# Editing a nanobody against staphylococcal acylphosphatase

The target is acylphosphatase from Staphylococcus.

Target sequence: MKRYLISVHGRVQGVGFRYFTERLALKYHVTGTVQNVNDYVEVIAQGESENLKAFVQAVVNGASPASSVTHHHIEAMNIVPHEEKFKVLG

Starting nanobody, numbered sequentially rather than by an antibody scheme: EVQLLESGGGLVQPGGSLRLSCAASGRTISSYVIGWFRQAPGKGREFVATIGKILGIGYYGDSVKGRFTISRDNSKNTAYLQMNSLRAEDTAVYYCAARRSPIVGDVRPSDVDYWGQGTQVTVSS

The predicted pose of the binder on its target:
Amino acid sequence: MKRYLISVHGRVQGVGFRYFTERLALKYHVTGTVQNVNDYVEVIAQGESENLKAFVQAVVNGASPASSVTHHHIEAMNIVPHEEKFKVLG
Amino acid sequence: EVQLLESGGGLVQPGGSLRLSCAASGRTISSYVIGWFRQAPGKGREFVATIGKILGIGYYGDSVKGRFTISRDNSKNTAYLQMNSLRAEDTAVYYCAARRSPIVGDVRPSDVDYWGQGTQVTVSS
Repeated sequence: MKRYLISVHGRVQGVGFRYFTERLALKYHVTGTVQNVNDYVEVIAQGESENLKAFVQAVVNGASPASSVTHHHIEAMNIVPHEEKFKVLG
Repeated sequence: EVQLLESGGGLVQPGGSLRLSCAASGRTISSYVIGWFRQAPGKGREFVATIGKILGIGYYGDSVKGRFTISRDNSKNTAYLQMNSLRAEDTAVYYCAARRSPIVGDVRPSDVDYWGQGTQVTVSS
């Protein structure tokens, strides 16, 4: 079980990115949040190490068909116990 | 500061494979985003791949996506580039690169902090 903060830059807002990120989170059993921040997307993701790595790889490759990721940054976070949902925030 | 030494280059037929190594010394690679660039004759250095230092997620140039795999082994202080399905246009000097910046993605040569000396890869029928 690990937790990461992922900042995703590129053409990632207004292209369905947050919606498709939520669908990927369901697929890979990841909990956390996704939200637009300034001109980038912030993803907080928690899950089992292999599933979490697959989730992050899919997100940074472009979660949605219309998106284009140019770069990303990943930062480790402390686990949040008993997190059960992945939420799309504003 | 970190020193980078590439190895594993050579002559290979089209469709073949090579694995490049980038051995680091002076500092541990765990502190760096590691990348590979290549330079064909008469051209500038072209971005090939980078790999993050936290989760080890790779990011690839379009011309190599699906054929090349970047990896790192922090315990051996070494990064790797597995090159499969090689083509004549992959012929170049391949350079290992290290960045202190945690940002992973398209990287310009001017954004690199440390370069290796390069290893020649030649794909020839």

All structures and binding effects described here are computed predictions, not measurements.

## Candidate 1: G56D/R99L/D106T

The nanobody's Gly56, in CDR2, grazes target Lys53. In CDR3, Arg99 has no steady target contact, while Asp106 forms a backbone-to-backbone hydrogen bond with target Thr70. The candidate scores level with the starting design and is not kept. The contacts are unchanged, and Thr106 retains the hydrogen bond, which needs only main-chain atoms.

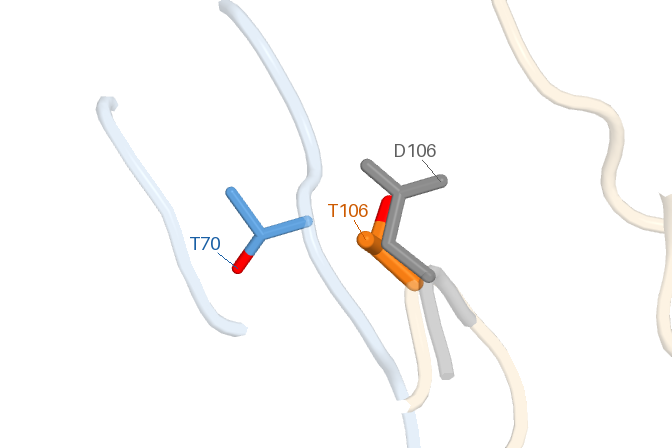
D106T beside target Thr70, with the old side chain gray, the new one orange and target residues blue. In every panel, a dashed line is a polar contact in that particular model; the description keeps to bonds found in a majority of the models.

## Candidate 2: I57H/D106L

Ile57 in CDR2 rests against Val56 and Gln57 of a target helix, and Asp106 pairs with target Thr70. Together the edits are predicted to impair binding severely, leaving no reliable pose. A polar histidine ring may suit the helix surface poorly, but Leu106 could also be responsible.

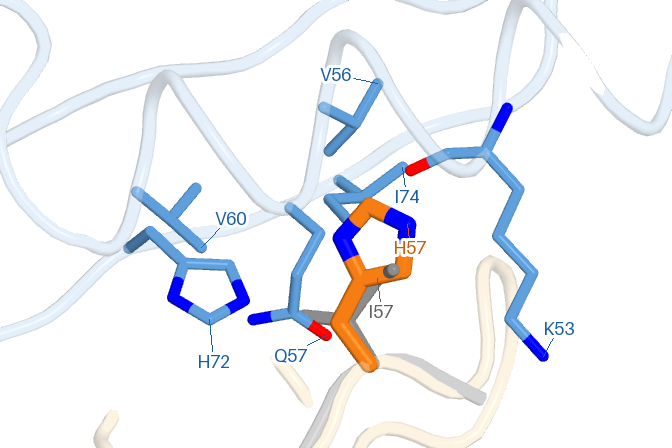
I57H, overlaid on the earlier pose, near target Val56, Gln57 and His72.

## Candidate 3: L55G/G58D/V104Q

In CDR2, Leu55 packs against target Tyr4, Val56 and Ile74, and the Gly58 backbone hydrogen-bonds to target Gln57. Val104 in CDR3 lies against target His72, their backbones hydrogen-bonded. This combination scores far below the starting design and cannot be placed confidently. Stripping the leucine from a hydrophobic patch is a plausible cause, though all three edits alter interface residues.

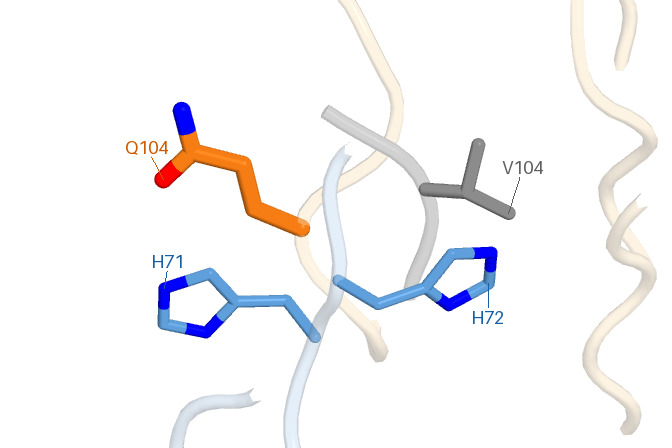
V104Q, overlaid on the earlier pose, beside target His71 and His72.

## Candidate 4: S31D/R99I/P102F

Neither Ser31 in CDR1 nor Arg99 touches the target steadily, whereas Pro102 in CDR3 leans on target His73. The edits are predicted to impair binding, and the pose becomes uncertain. Proline may hold the loop in a useful shape that phenylalanine does not, but its role is not isolated.

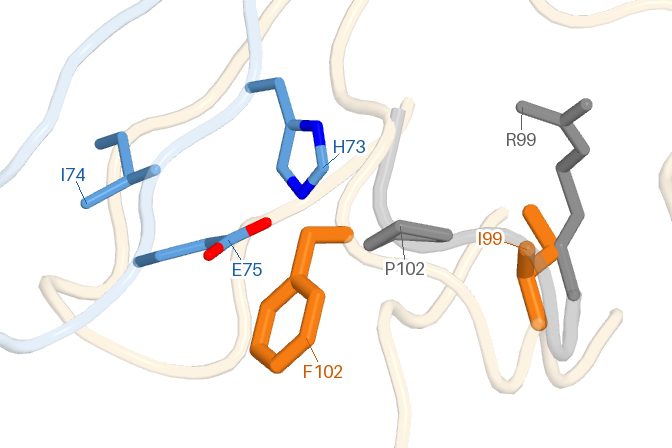
P102F and R99I, with target His73, Ile74 and Glu75.

## Candidate 5: I57G/G58D/V104I

Ile57 and Gly58 meet the target helix around Gln57, and Val104 meets the strand at target His72. The candidate falls far below the starting design, with no dependable pose. Glycine removes the packing side chain at 57, which may be costly. G58D also appeared in Candidate 3, so it is another suspect.

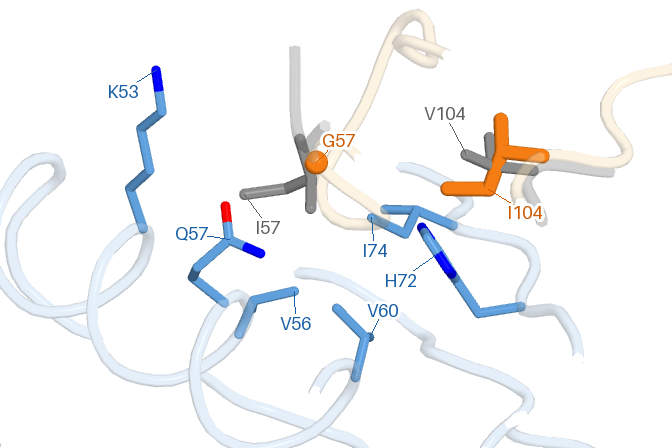
V104I and I57G, overlaid on the earlier pose, near target Val56, Gln57 and His72.

## Candidate 6: V104Y

This edit alone replaces the valine that packs and pairs with target His72. It is predicted to impair binding, and no pose is convincing. Valine is compact and favors an extended backbone, so it may support strand pairing where a bulky tyrosine fits less well.

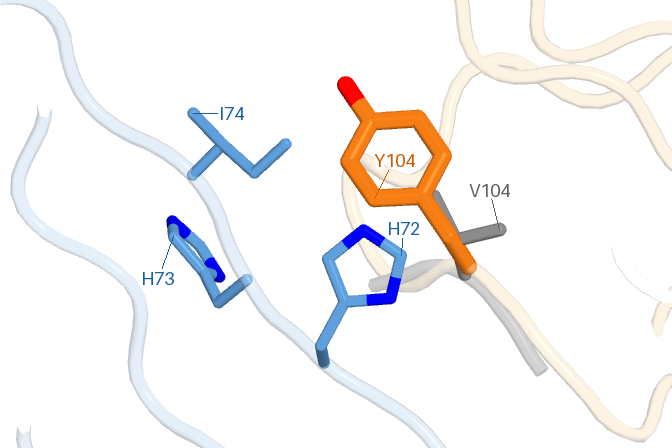
V104Y beside target His72, His73 and Ile74.

## Candidate 7: I54P/I103L/G105N

Ile54 in CDR2 covers target Tyr4 and Ile74. In CDR3, Ile103 packs against target His71, and Gly105 brushes target Thr70 and His71. Predicted binding drops sharply, and the placement is unreliable. Proline could distort CDR2, or the other edits could disturb the CDR3 segment running along the target strand.

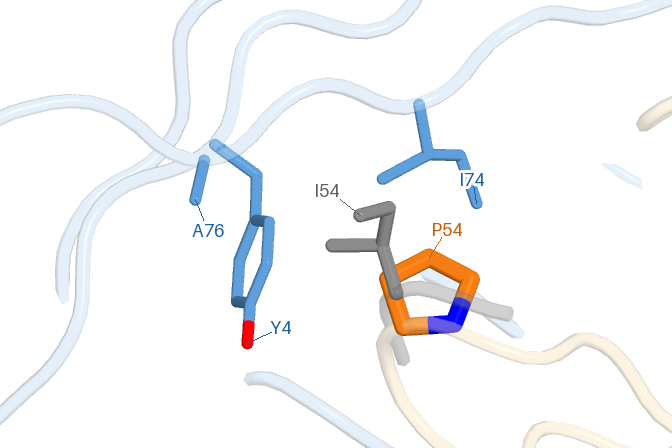
I54P near target Tyr4, Ile74 and Ala76.

## Candidate 8: Y59W/G105N

Tyr59 in CDR2 hydrogen-bonds to the backbone of target Val69, and Gly105 sits lightly against the same strand. The pair scores far below the starting design and yields no trustworthy pose. Tryptophan is larger than tyrosine and lacks its hydroxyl, while asparagine adds bulk where there was no side chain. Either might crowd the interface.

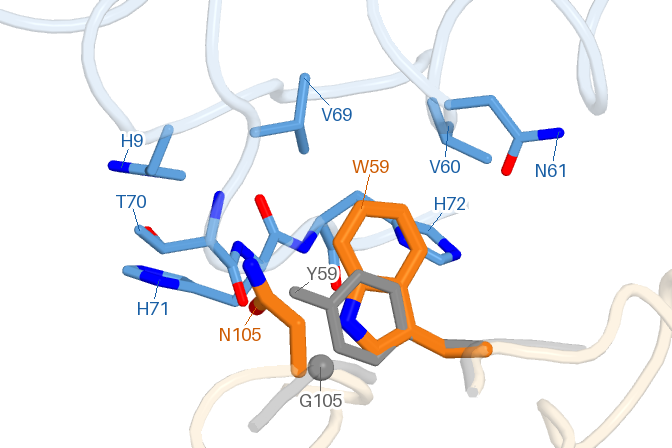
Y59W and G105N, overlaid on the earlier pose, near target Val60, Val69, Thr70 and His71.

## Candidate 9: D106R

This edit reverses the charge of the CDR3 residue whose backbone pairs with target Thr70. It is predicted to improve binding, and the candidate becomes the best design so far. Arg106 only grazes Thr70 in this model. Elsewhere, Ile57 gains packing against target His72, and Leu55 loses it against target Ile74. These contacts do not readily explain the gain.

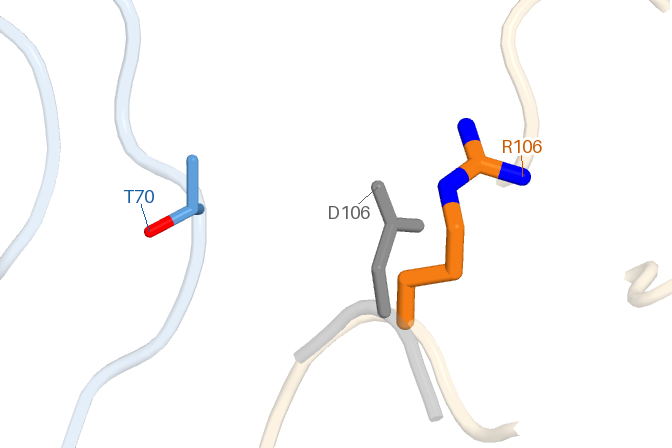
D106R beside target Thr70.

## Candidate 10: I54L/I57L/Y59Q

Ile54 touches target Tyr4 and Ile74, and Ile57 now touches target Lys53, Val56, Gln57 and His72. Tyr59 bonds to the target's Val69 backbone and leans on Thr70. Predicted binding is essentially unchanged from the best design so far, so the edits are dropped.

Leu54 extends its reach to target Glu75 and Ala76, while Leu57 loses His72. Gln59 packs against His72 instead and hydrogen-bonds to the backbone of target Val60. Arg106 recovers the Thr70 bond, but Gly58 loses its bond to Gln57. Gains and losses may cancel, with leucine preserving the hydrophobic character of isoleucine.

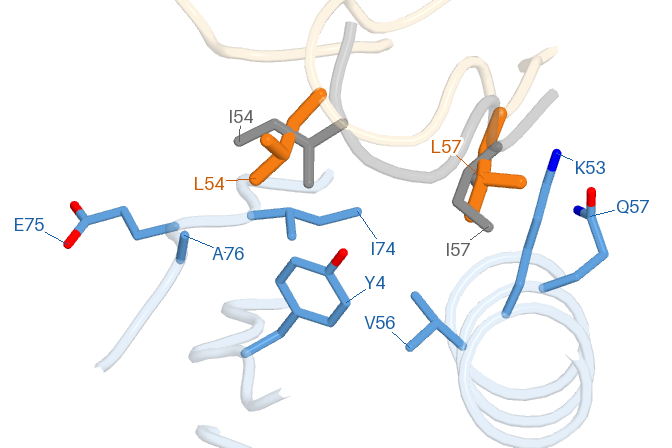
I57L and I54L near target Tyr4, Val56, Gln57 and Ile74.

## Candidate 11: G58T/R99L

Gly58 reaches target Gln57 through its backbone only, and Arg99 makes no steady contact. The candidate scores far above the best design so far, and both edits are carried forward.

Thr58 keeps the backbone bond and adds a side-chain hydrogen bond to Gln57, whose amide is a natural partner for a hydroxyl. Leu55 regains target Ile74 at the expense of Lys53, and Tyr59 trades its Val69 hydrogen bond for packing against target Val60 and Val69. Leu99 stays off the target. Threonine offers the more visible explanation, although it is not tested alone.

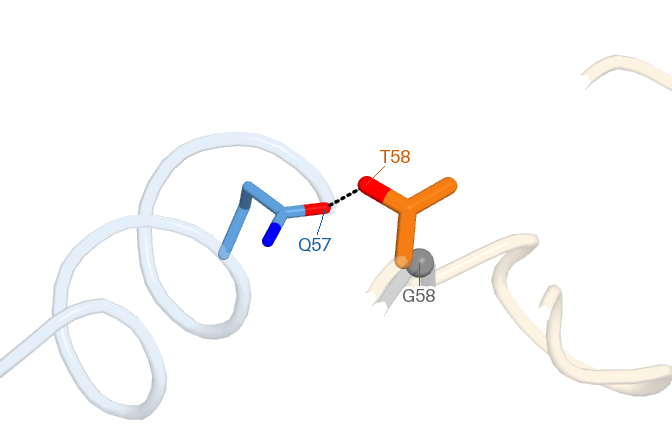
G58T beside target Gln57.

## Candidate 12: L55R

Leu55 nestles among target Tyr4, Val56 and Ile74. Arginine here is predicted to impair binding greatly, and the pose is no longer well defined. Because the edit stands alone, it points directly to this position. A positive charge is probably unwelcome in a hydrophobic patch bordered by target Lys53.

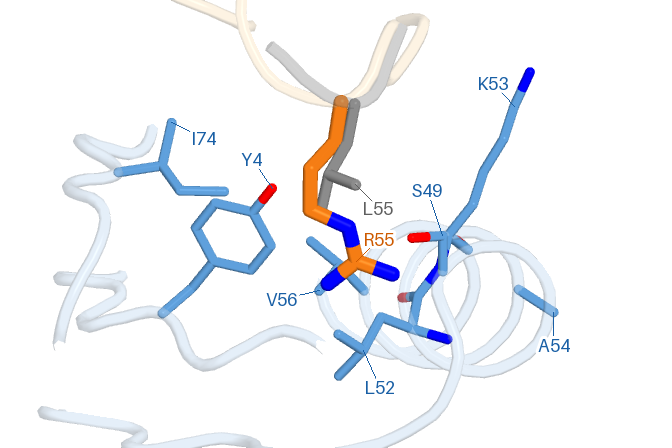
L55R, overlaid on the earlier pose, among target Tyr4, Leu52, Lys53, Val56 and Ile74.

## Candidate 13: I57V

Ile57 spans target Lys53, Val56, Gln57 and His72. Shortening it by one carbon leaves the candidate on a par with the best design so far, and isoleucine stays. Val57 gives up Lys53 but keeps the other contacts, suggesting that a branched aliphatic side chain matters more than its exact length.

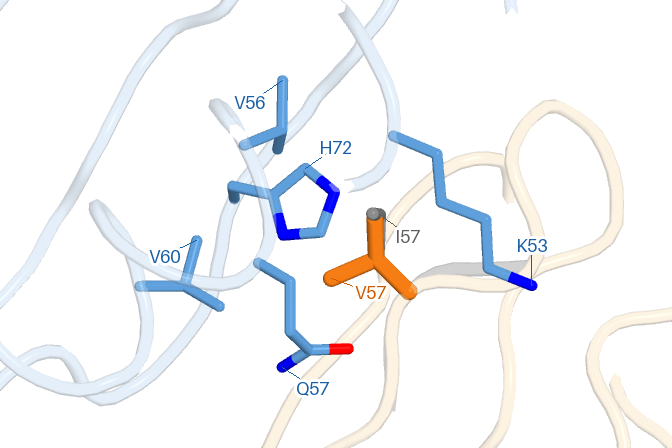
I57V near target Lys53, Val56, Gln57 and His72.

## Candidate 14: I34M/G56D/S101T

Ile34 in CDR1 and Ser101 in CDR3 have no steady target contact, and Gly56 skims target Lys53 and Gln57. The combination is predicted to improve binding and becomes the best design so far.

The edited residues gain no contacts, but neighboring Leu55 now packs against target Leu52 and Lys53. Asp56 might complement the lysine's charge, yet no salt bridge appears, and Candidate 1 included G56D without a net gain. The benefit may come from subtle loop repositioning and cannot be assigned to one edit.

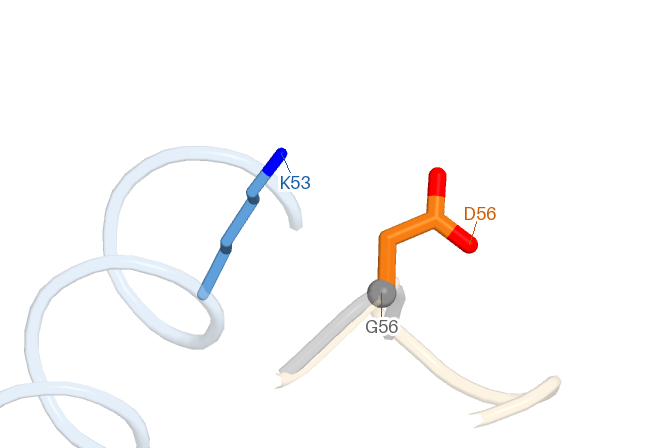
G56D beside target Lys53.

## Candidate 15: L55Y/Y59F/I103L

Leu55 contacts target Tyr4, Leu52, Lys53 and Ile74. Tyr59 now packs against target Val60, Val69, His71 and His72, hydrogen-bonding to both the backbone and side chain of His72. Ile103 rests on target His71. The candidate scores far below the best design so far, without a credible pose. Tyrosine may be too large at 55, phenylalanine lacks the hydroxyl at 59, and leucine changes the branching at 103. Their effects cannot be separated.

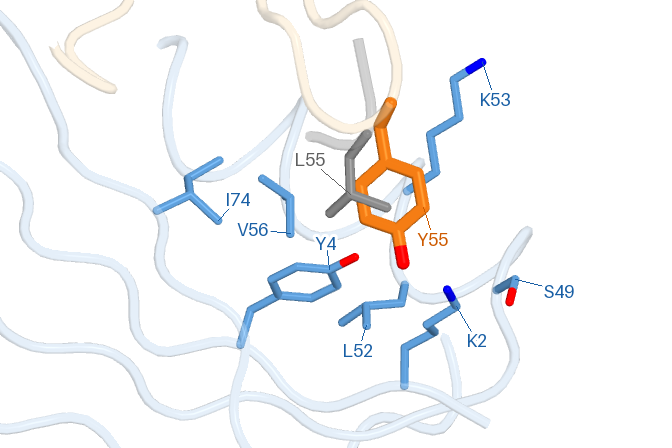
L55Y, overlaid on the earlier pose, among target Tyr4, Leu52, Lys53 and Ile74.

## Candidate 16: T58G/L99R/R106D

These edits restore three starting residues. Thr58 hydrogen-bonds to target Gln57, Leu99 has no steady contact, and Arg106 again pairs with the backbone of target Thr70. The reversal is predicted to impair binding heavily and is discarded.

Gly58 has no steady hold on the target, Leu55 loses Leu52 and Lys53, and Ile57 loses His72. Asp106 keeps the Thr70 bond, and Tyr59 regains its bond to Val69. The pattern suggests a looser CDR2 grip on the helix and supports the three earlier edits as a group.

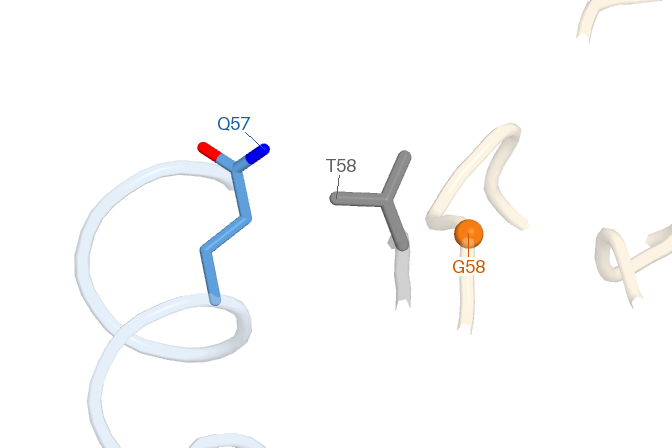
T58G beside target Gln57.

## The final design

The best design overall is Candidate 14, carrying I34M/G56D/G58T/R99L/S101T/D106R. It scores far above the starting nanobody, and its interface is predicted with confidence.

Final sequence: EVQLLESGGGLVQPGGSLRLSCAASGRTISSYVMGWFRQAPGKGREFVATIGKILDITYYGDSVKGRFTISRDNSKNTAYLQMNSLRAEDTAVYYCAALRTPIVGRVRPSDVDYWGQGTQVTVSS

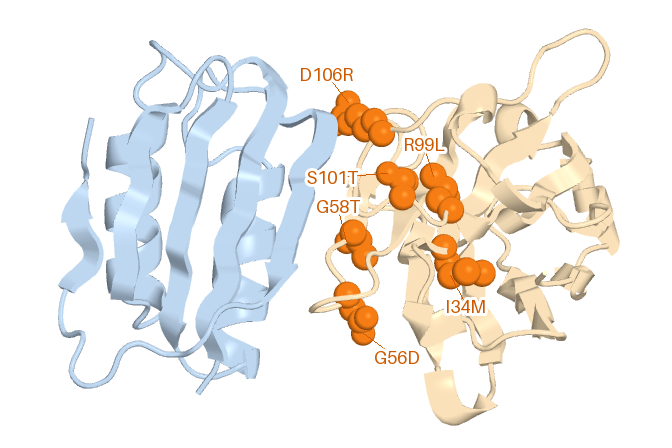
The final complex, with the target pale blue, the nanobody pale orange and side chains that differ from the start as orange spheres.

## What this target wants from a binder

The predictions favor aliphatic CDR2 side chains where the target's helix meets its strands. Leu55 covers target Tyr4, Leu52, Lys53 and Ile74, with isoleucine or leucine at 54 alongside. Isoleucine, valine and leucine all appear acceptable at 57, against target Val56 and Gln57. Threonine at 58 supplies a small polar partner for Gln57. At 59, tyrosine combines packing with hydrogen bonding near target His72, though glutamine is tolerated in one combination.

In CDR3, the models favor backbone pairing of Val104 with target His72 and of residue 106 with Thr70, supported by Pro102 and Ile103 against target His73 and His71. Arginine is preferred to aspartate at 106, for reasons the contacts leave unclear.

The clearest things to avoid, judging by the predictions, are arginine at 55 and tyrosine at 104. Proline at 54, glycine or tyrosine at 55, glycine or histidine at 57, aspartate at 58, phenylalanine or tryptophan at 59, and changes at 102, 103 and 105 also warrant caution, but they score poorly only in combination with other edits.